Side-chain changes in a minibinder against bacterial ribonuclease HII

The starting design is a 73-residue minibinder that sets three helices against a mostly helical patch of bacterial ribonuclease HII. Every structure here is a computed model of the pair, and every outcome is a prediction from such models, with nothing measured.

Target: MDSSILKNLVNFDKSLIENDKFILCGCDESGRGPLAGPVVAACVVLDYNNLPENINDSKKMSEKAREKAFYEIRKRAIAYSVSLVDHNRIDEINILQANFEAMNKAYSKLGIKPDLVLIDGRDAPIKNQKQIALIKGDSKSATVAAASIIAKVVRDKVMRFYHNYYPEYGFDSHKGYGTKKHVETIKRIGRSPIHRKSFKLQFEKDEQLLIKFPD

Starting design: MKDLGDFLNWEEISKKGRKVTKKELKQLIELAEIFSTDPETAEIEAILEEDGKKDVILTLEEAKKIAESMPDD

Folding the sequences together gives this model.
């Protein structure tokens, strides 16, 4: 990992830290786009005197590198928290509101009160908290990048567990995302109990427009 | 039991009615540790018998002991 990348991410965070008692928290989610499984949110408060190694944008890291970083963050962070909102709840309230709910749940579990929360993306959904929505925050802020890694690794672990019970879909590989293989499986055998019913595929929309006659 | 089932759709999984493997129990333990605010109160639900219908609620300590005694997958 390039040490200058981590230095830039850390310098961004330090520019917001007003004194040695200031608590900066980063939050991010994983799993807004998949056809199956939960959305997972994470919040992280880093110890800038004991930084985890190899923090980078989670999307640019190998799976092995992300898991190493996940372990280091858990070991070295001052605090972290994780929550999820499952597929049923996503169907009930939609993915945007489910993401906000997951973030608020993770925030409530953090165990300390931040002075400022940085939220990856366009929205500032945490109730009763000073916060900043930070577009592409996982590529700008060390603590948001750390939260992104936690959320991604944890969601991948949840999907690998589900693979044990629904192995025909390949959740251990595509993690519920709409890959060609995943869509082909849905066409062949239908959806699993953990698929998001509200996330319709184009072929399913086309079938709803057709009147079928039995032979 | 704030953490039981929050990170899994256990109601649907339990309908499979099969004994968890050692691998699956270790995965459940790890997930419970990750999601728990207090590991001493964290619990998991699992099916431990081959006749398959009775869910058992385990503390993390109980689950770890059971996992250690199970045959490898």
């Amino acid at each position: 990992m390039d040490s200058s990348i981590l230095k830039n991410l850390v310098n961004f965070d330090k520019s917001l830290i007003e004194n040695d008692k200031f608590i900066l928290c980063g939050c991010d989610e994983s799993g807004r786009g998949p056809l199956a499984g939960p959305v997972v949110a994470a919040c992280v408060v880093l110890d800038y005197n004991n930084l985890p190694e190899n923090i980078n944008d989670s999307k640019k890291m190998s799976e092995k590198a992300r898991e190493k970083a996940f372990y280091e963050i858990r070991k070295r962070a001052i605090a972290y928290s994780v929550s999820l909102v499952d597929h049923n709840r996503i169907d009930e309230i939609n993915i945007l509101q489910a993401n906000f709910e997951a973030m608020n749940k993770a925030y409530s579990k953090l165990g300390i009160k931040p002075d400022l929360v940085l939220i990856d993306g366009r929205d500032a959904p945490i109730k009763n908290q000073k916060q900043i929505a930070l577009i592409k925050g996982d590529s700008k802020s060390a603590t948001v990048a750390a939260a992104s890694i936690i959320a991604k690794v944890v969601r991948d672990k949840v999907m690998r567990f589900y693979h044990n019970y629904y192995p025909e879909y390949g959740f251990d590989s595509h993690k519920g995302y709409g890959t060609k293989k995943h869509v082909e499986t849905i066409k062949r055998i239908g959806r699993s109990p953990i698929h998001r019913k509200s996330f319709k595929l184009q072929f399913e929309k086309d079938e709803q427009l057709l009147i079928k006659f039995p032979d | 039991m704030k953490d039981l089932g929050d990170f899994l759709n256990w109601e649907e999984i339990s309908k499979k009615g099969r004994k968890v493997t050692k691998k699956e129990l270790k995965q459940l333990i790890e997930l419970a540790e990750i999601f728990s605010t207090d590991p001493e109160t964290a619990e998991i639900e699992a099916i431990l018998e081959e006749d398959g219908k009775k869910d058992v609620i385990l503390t993390l300590e109980e689950a770890k002991k059971i996992a250690e005694s199970m045959p490898d997958d």

The binder's first helix puts Phe7 on target Leu84, and Leu8 on target Phe161 and Tyr162. From the second, Ile13 and Lys16 meet target Tyr165 and neighbouring tyrosines. The third runs past target Phe161 and Lys157, then rests Ile34 and Phe35 against target Val82 and Val154. Each variant is made from the incumbent, the best design so far, and compared with it.

1. It is L8I with L28Y that is being evaluated, and the result is a looser predicted binder than the incumbent. In the binder's first helix, Ile8 keeps target Phe161 but loses Tyr162, and adjacent Asn9 lets go of target His87 and Tyr162. Binder Tyr28 lies on Phe161 as the leucine did. Isoleucine's branch near the backbone may fit poorly, but neither change is tested alone.

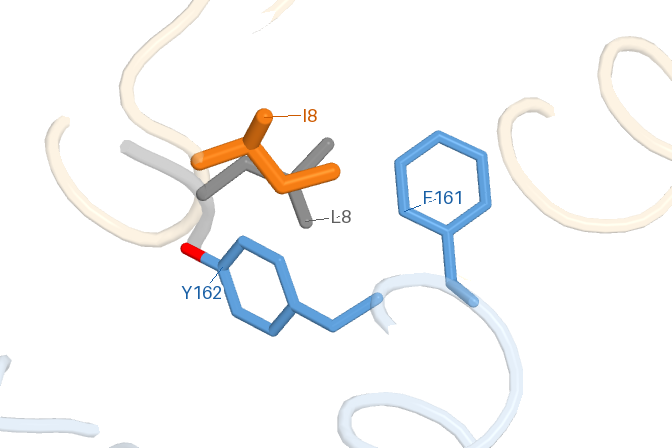
L8I beside target Phe161 and Tyr162, with the old side chain gray, the new one orange and target residues blue. Here and below, any dashes link polar atoms that lie close in one sampled model; some don't hold up in repeat predictions, and the text doesn't count them.

2. Bottom line on K16E: predicted binding is essentially unaffected. In the binder's second helix, Lys16 hydrogen-bonds to the backbone of target Tyr165 and lies against Tyr165 and Tyr166. Glutamate retains only the Tyr165 packing, and binder Asn9 loses its hydrogen bond to target His87. Those bonds look dispensable, but the change is not kept.

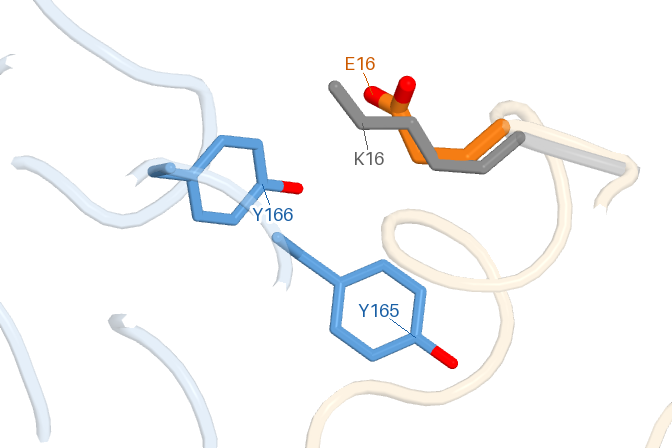
K16E with target Tyr165 and Tyr166.

3. The L8S and E12L changes seem to hurt predicted binding badly. Binder Leu8 had covered target Phe161 and Tyr162, and binder Glu12 had met target Pro193, but neither replacement holds a contact. The binder shifts, its Asn9 leaving target His87 and Tyr162 while its Ser14 reaches target Tyr165. Serine is probably too small and polar to cover aromatic rings, though E12L may share the blame.

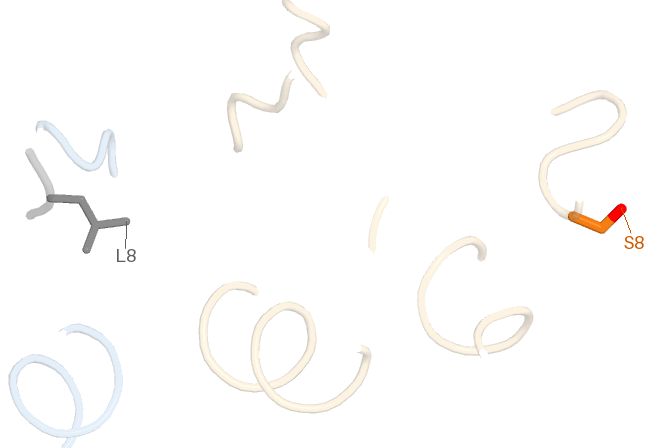
L8S, with the old binder laid onto the new pose.

4. Here P39L is being evaluated, and the variant is predicted to bind about as tightly as the incumbent. Neither residue at this binder loop position engages the target. Elsewhere, binder Asn9 loses its backbone hydrogen bond to target Tyr162, and binder Leu31 leaves target Lys157, at no apparent cost. Proline stays.

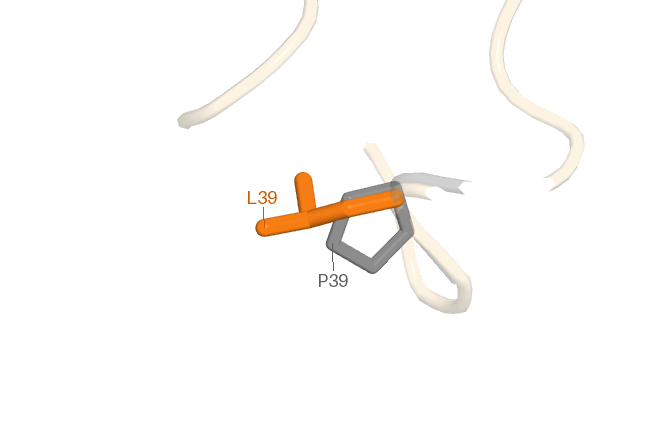
P39L, with no target residue close enough to draw.

5. Bottom line on V20T: improved predicted binding. This binder loop residue only grazes target Tyr165, before and after. Threonine keeps valine's shape while trading a methyl for a hydroxyl, which might suit a partly exposed site. Still, the contacts don't explain the gain, and binder Asn9 even loses its hydrogen bond to target His87. V20T is carried forward.

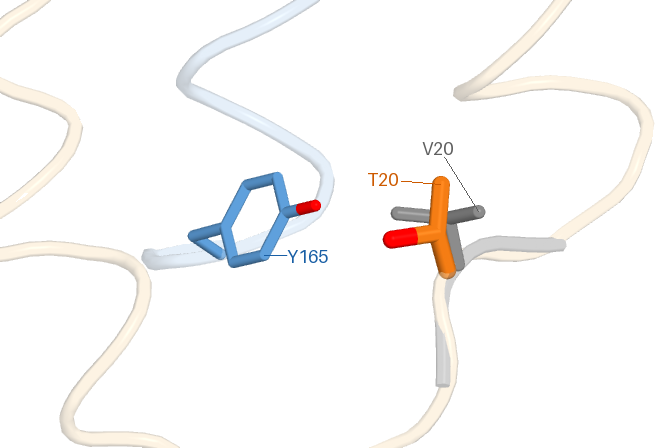
V20T beside target Tyr165.

6. The F7I and I13L changes seem to help predicted binding. Binder Ile7 rests on target Leu84 as phenylalanine did. In the second helix, Leu13 sits among target Phe161, Tyr162, Tyr165 and Tyr166, the same rings Ile13 touches in the incumbent. Binder Asn9 comes off target His87, and binder Glu24 loses its hydrogen bond to Tyr165. Leucine may fit the aromatic cluster more comfortably, but the credit can't be divided. Both changes join V20T in the new incumbent.

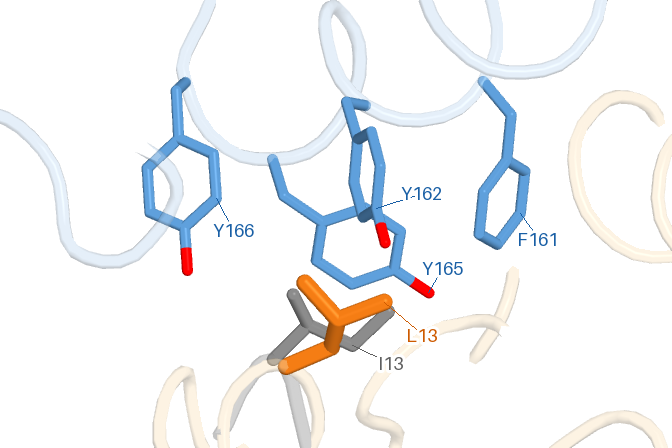
I13L among target Phe161, Tyr162, Tyr165 and Tyr166.

7. It is E33D under evaluation, and the variant is expected to bind about as well as the incumbent. Glu33, in the binder's third helix, only brushes target Arg74, whereas aspartate forms a salt bridge with it. The bond from binder Glu24 to target Tyr165 also returns. An exposed charge pair may barely repay the cost of shedding water, and the change is not adopted.

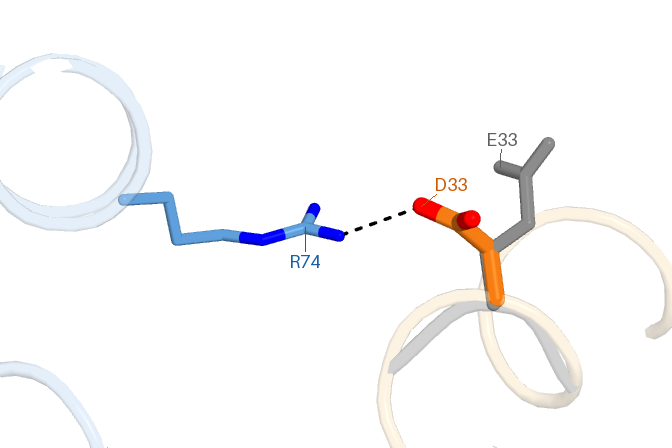
E33D beside target Arg74.

8. Bottom line on L28K with L31Y: far poorer predicted binding. In the incumbent, both of these third-helix leucines press on target Phe161. The variant cannot be placed reliably on the target, so there are no new contacts to interpret. Burying lysine's charge or crowding in a tyrosine could each be responsible.

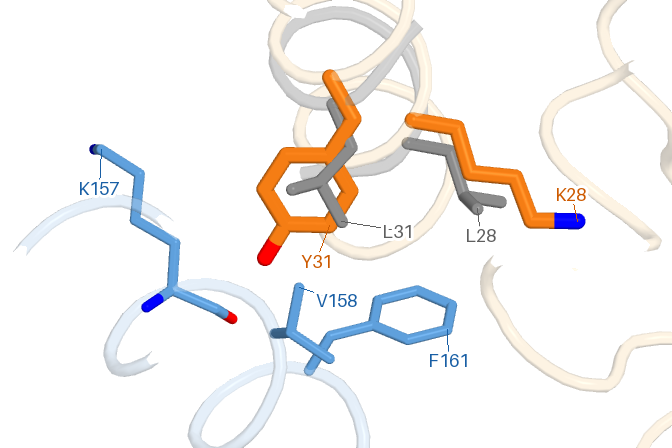
L31Y and L28K with target Lys157, Val158 and Phe161.

9. The R18F change seems to weaken predicted binding. From a binder loop, Arg18 donates a hydrogen bond to the backbone of target Asn164. Phenylalanine's side chain has no donor and finds no lasting contact, while binder Glu24 slips off target Phe161. This edge of the site apparently prefers a long polar side chain to a hydrophobic ring.

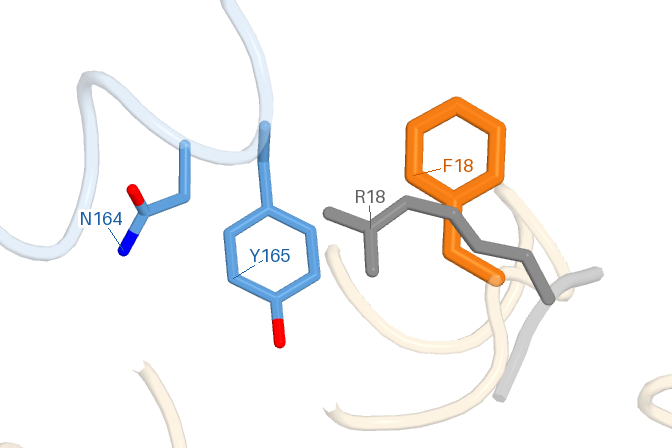
R18F near target Asn164 and Tyr165.

10. P39L is evaluated again, now on the updated incumbent, and predicted binding is about as tight as without it. This binder loop residue still makes no stable contact, so leucine presumably has nothing to bury itself against.

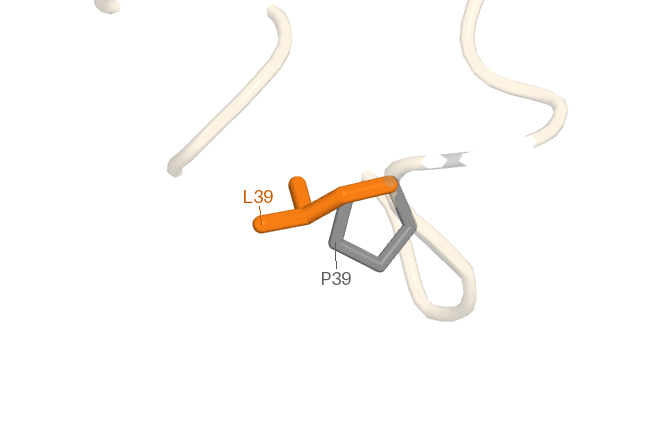
P39L, with no target residue in drawing range.

11. Bottom line on I34H: poorer predicted binding. Ile34, late in the binder's third helix, nestles among target Phe70, Val82, Val154 and Lys157. Histidine keeps Phe70 and Val154 and reaches target Arg74, but gives up Val82 and Lys157. Contact with target Val158 also passes from binder Leu8 to Leu31. A flat, polar ring probably fills this largely greasy spot less well than isoleucine.

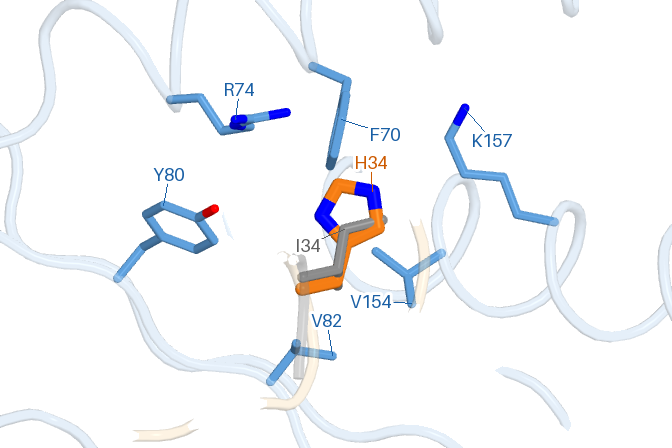
I34H with target Phe70, Arg74, Tyr80, Val82, Val154 and Lys157.

12. The P39L and D73P changes seem to do little to predicted binding. One lies in a binder loop and the other at its C-terminus, and neither position holds on to the target before or after. Binder Glu24 regains its hydrogen bond to target Tyr165 without evident benefit, and the incumbent stands.

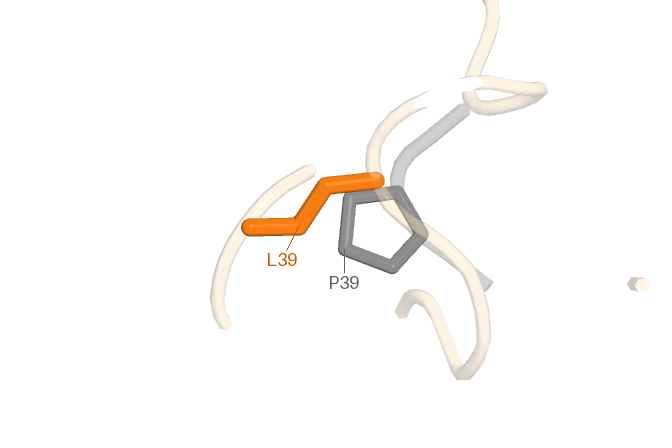
P39L, shown with no target residue nearby.

13. It is L13A that is being evaluated, and the result is a much looser predicted binder than the incumbent. Binder Leu13 spans target Phe161, Tyr162, Tyr165 and Tyr166, while alanine reaches only Tyr165. Binder Lys16 also stops packing against that ring. Binder Trp10 picks up target Phe161 and Tyr165, and binder Glu24 bonds to Tyr165, but these don't compensate. This lone change suggests that the aromatic cluster needs a sizeable hydrophobic side chain at position 13.

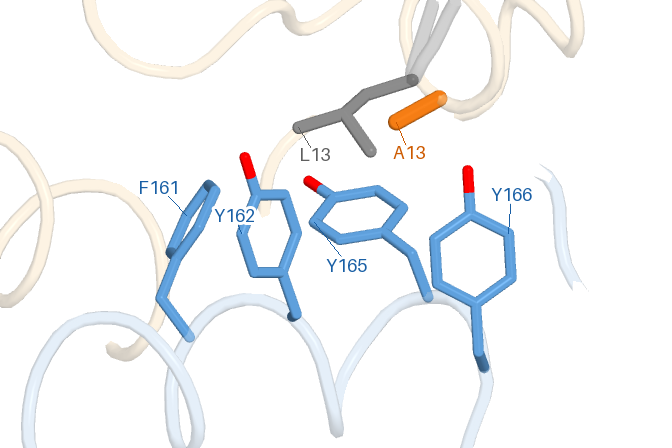
L13A among target Phe161, Tyr162, Tyr165 and Tyr166.

14. Bottom line on T41K with D73P: predicted binding is about the same. The changes make the binder less negative, but neither the loop position nor the terminus has a steady partner on the target, which likely explains the indifference. Neither is kept.

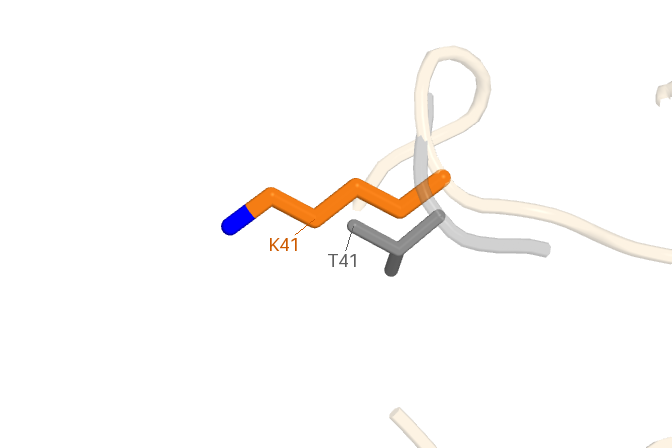
T41K, with no target residue close enough to draw.

15. The I44V change seems to do nothing much to modelled binding. It trims a carbon from a residue in the binder's first strand, off the interface either way. Both side chains generally suit strands, and isoleucine stays.

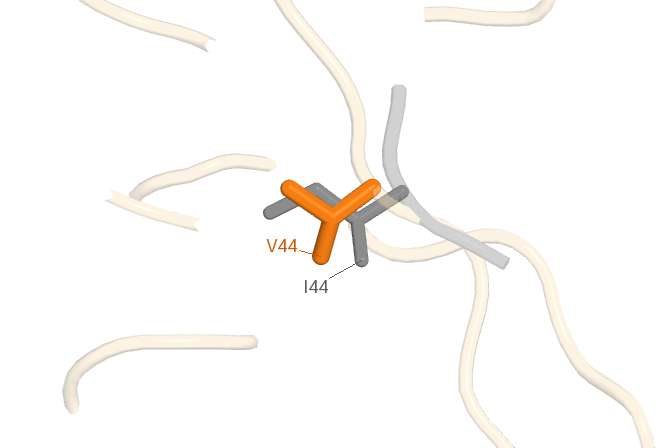
I44V, with no target residue in drawing range.

16. Now T41K is evaluated alone, and the variant is predicted to bind about as tightly as the incumbent. Despite its reach and charge, lysine in this binder loop finds no more of the target than threonine does. The incumbent is unchanged.

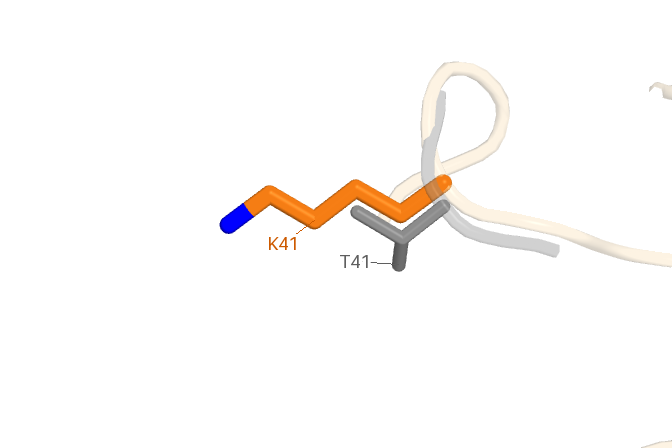
T41K, shown with no target residue nearby.

17. Bottom line on L4I with S14K: computed binding is largely unaffected. These positions belong to the binder's first and second helices, yet neither the old nor the new side chains settle on the target. The hydrogen bond from binder Glu24 to target Tyr165 reappears, again with no clear payoff, and neither change is retained.

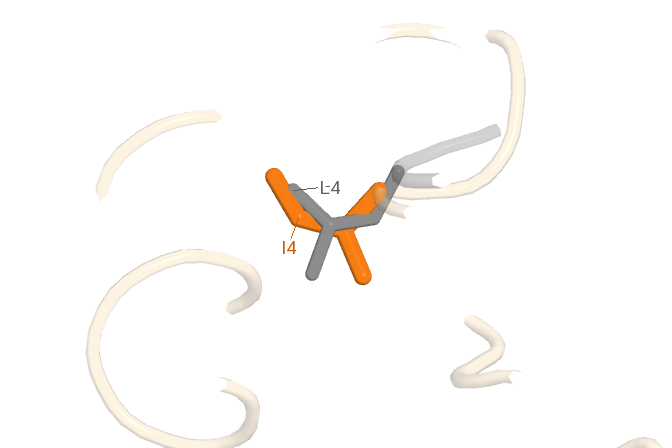
L4I, with no target residue close enough to draw.

The best design overall is variant 6, which carries F7I, I13L and V20T. It is predicted to bind far better than the starting design, and its interface is modelled with confidence.

Final design: MKDLGDILNWEELSKKGRKTTKKELKQLIELAEIFSTDPETAEIEAILEEDGKKDVILTLEEAKKIAESMPDD

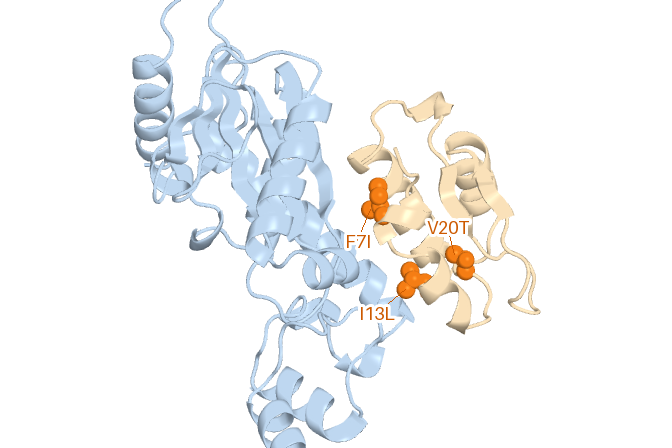
The whole final complex, with the target pale blue, the binder pale orange and the side chains changed by F7I, I13L and V20T as orange spheres.

For this target, the predictions favor hydrophobic cover over its Phe161, Tyr162, Tyr165 and Tyr166. Binder Leu13 has the clearest support, with leucines at 8, 28 and 31 alongside it, though those were changed only in paired variants. On the neighbouring patch around target Val82, Leu84 and Val154, isoleucine is preferred to histidine at binder position 34, and Ile7 is accommodated. Binder Phe35 also sits there but was never varied.

At the rim, the predictions favor binder Arg18, with its hydrogen bond to the target backbone, and threonine over valine at 20. Extra polar bonds from binder positions 24 and 33 bring no clear predicted gain, and neither do the changes tried away from the interface. The things to avoid are shrinking the central leucines, putting polar or charged side chains into the hydrophobic contacts, and trading the donor at position 18 for a nonpolar ring.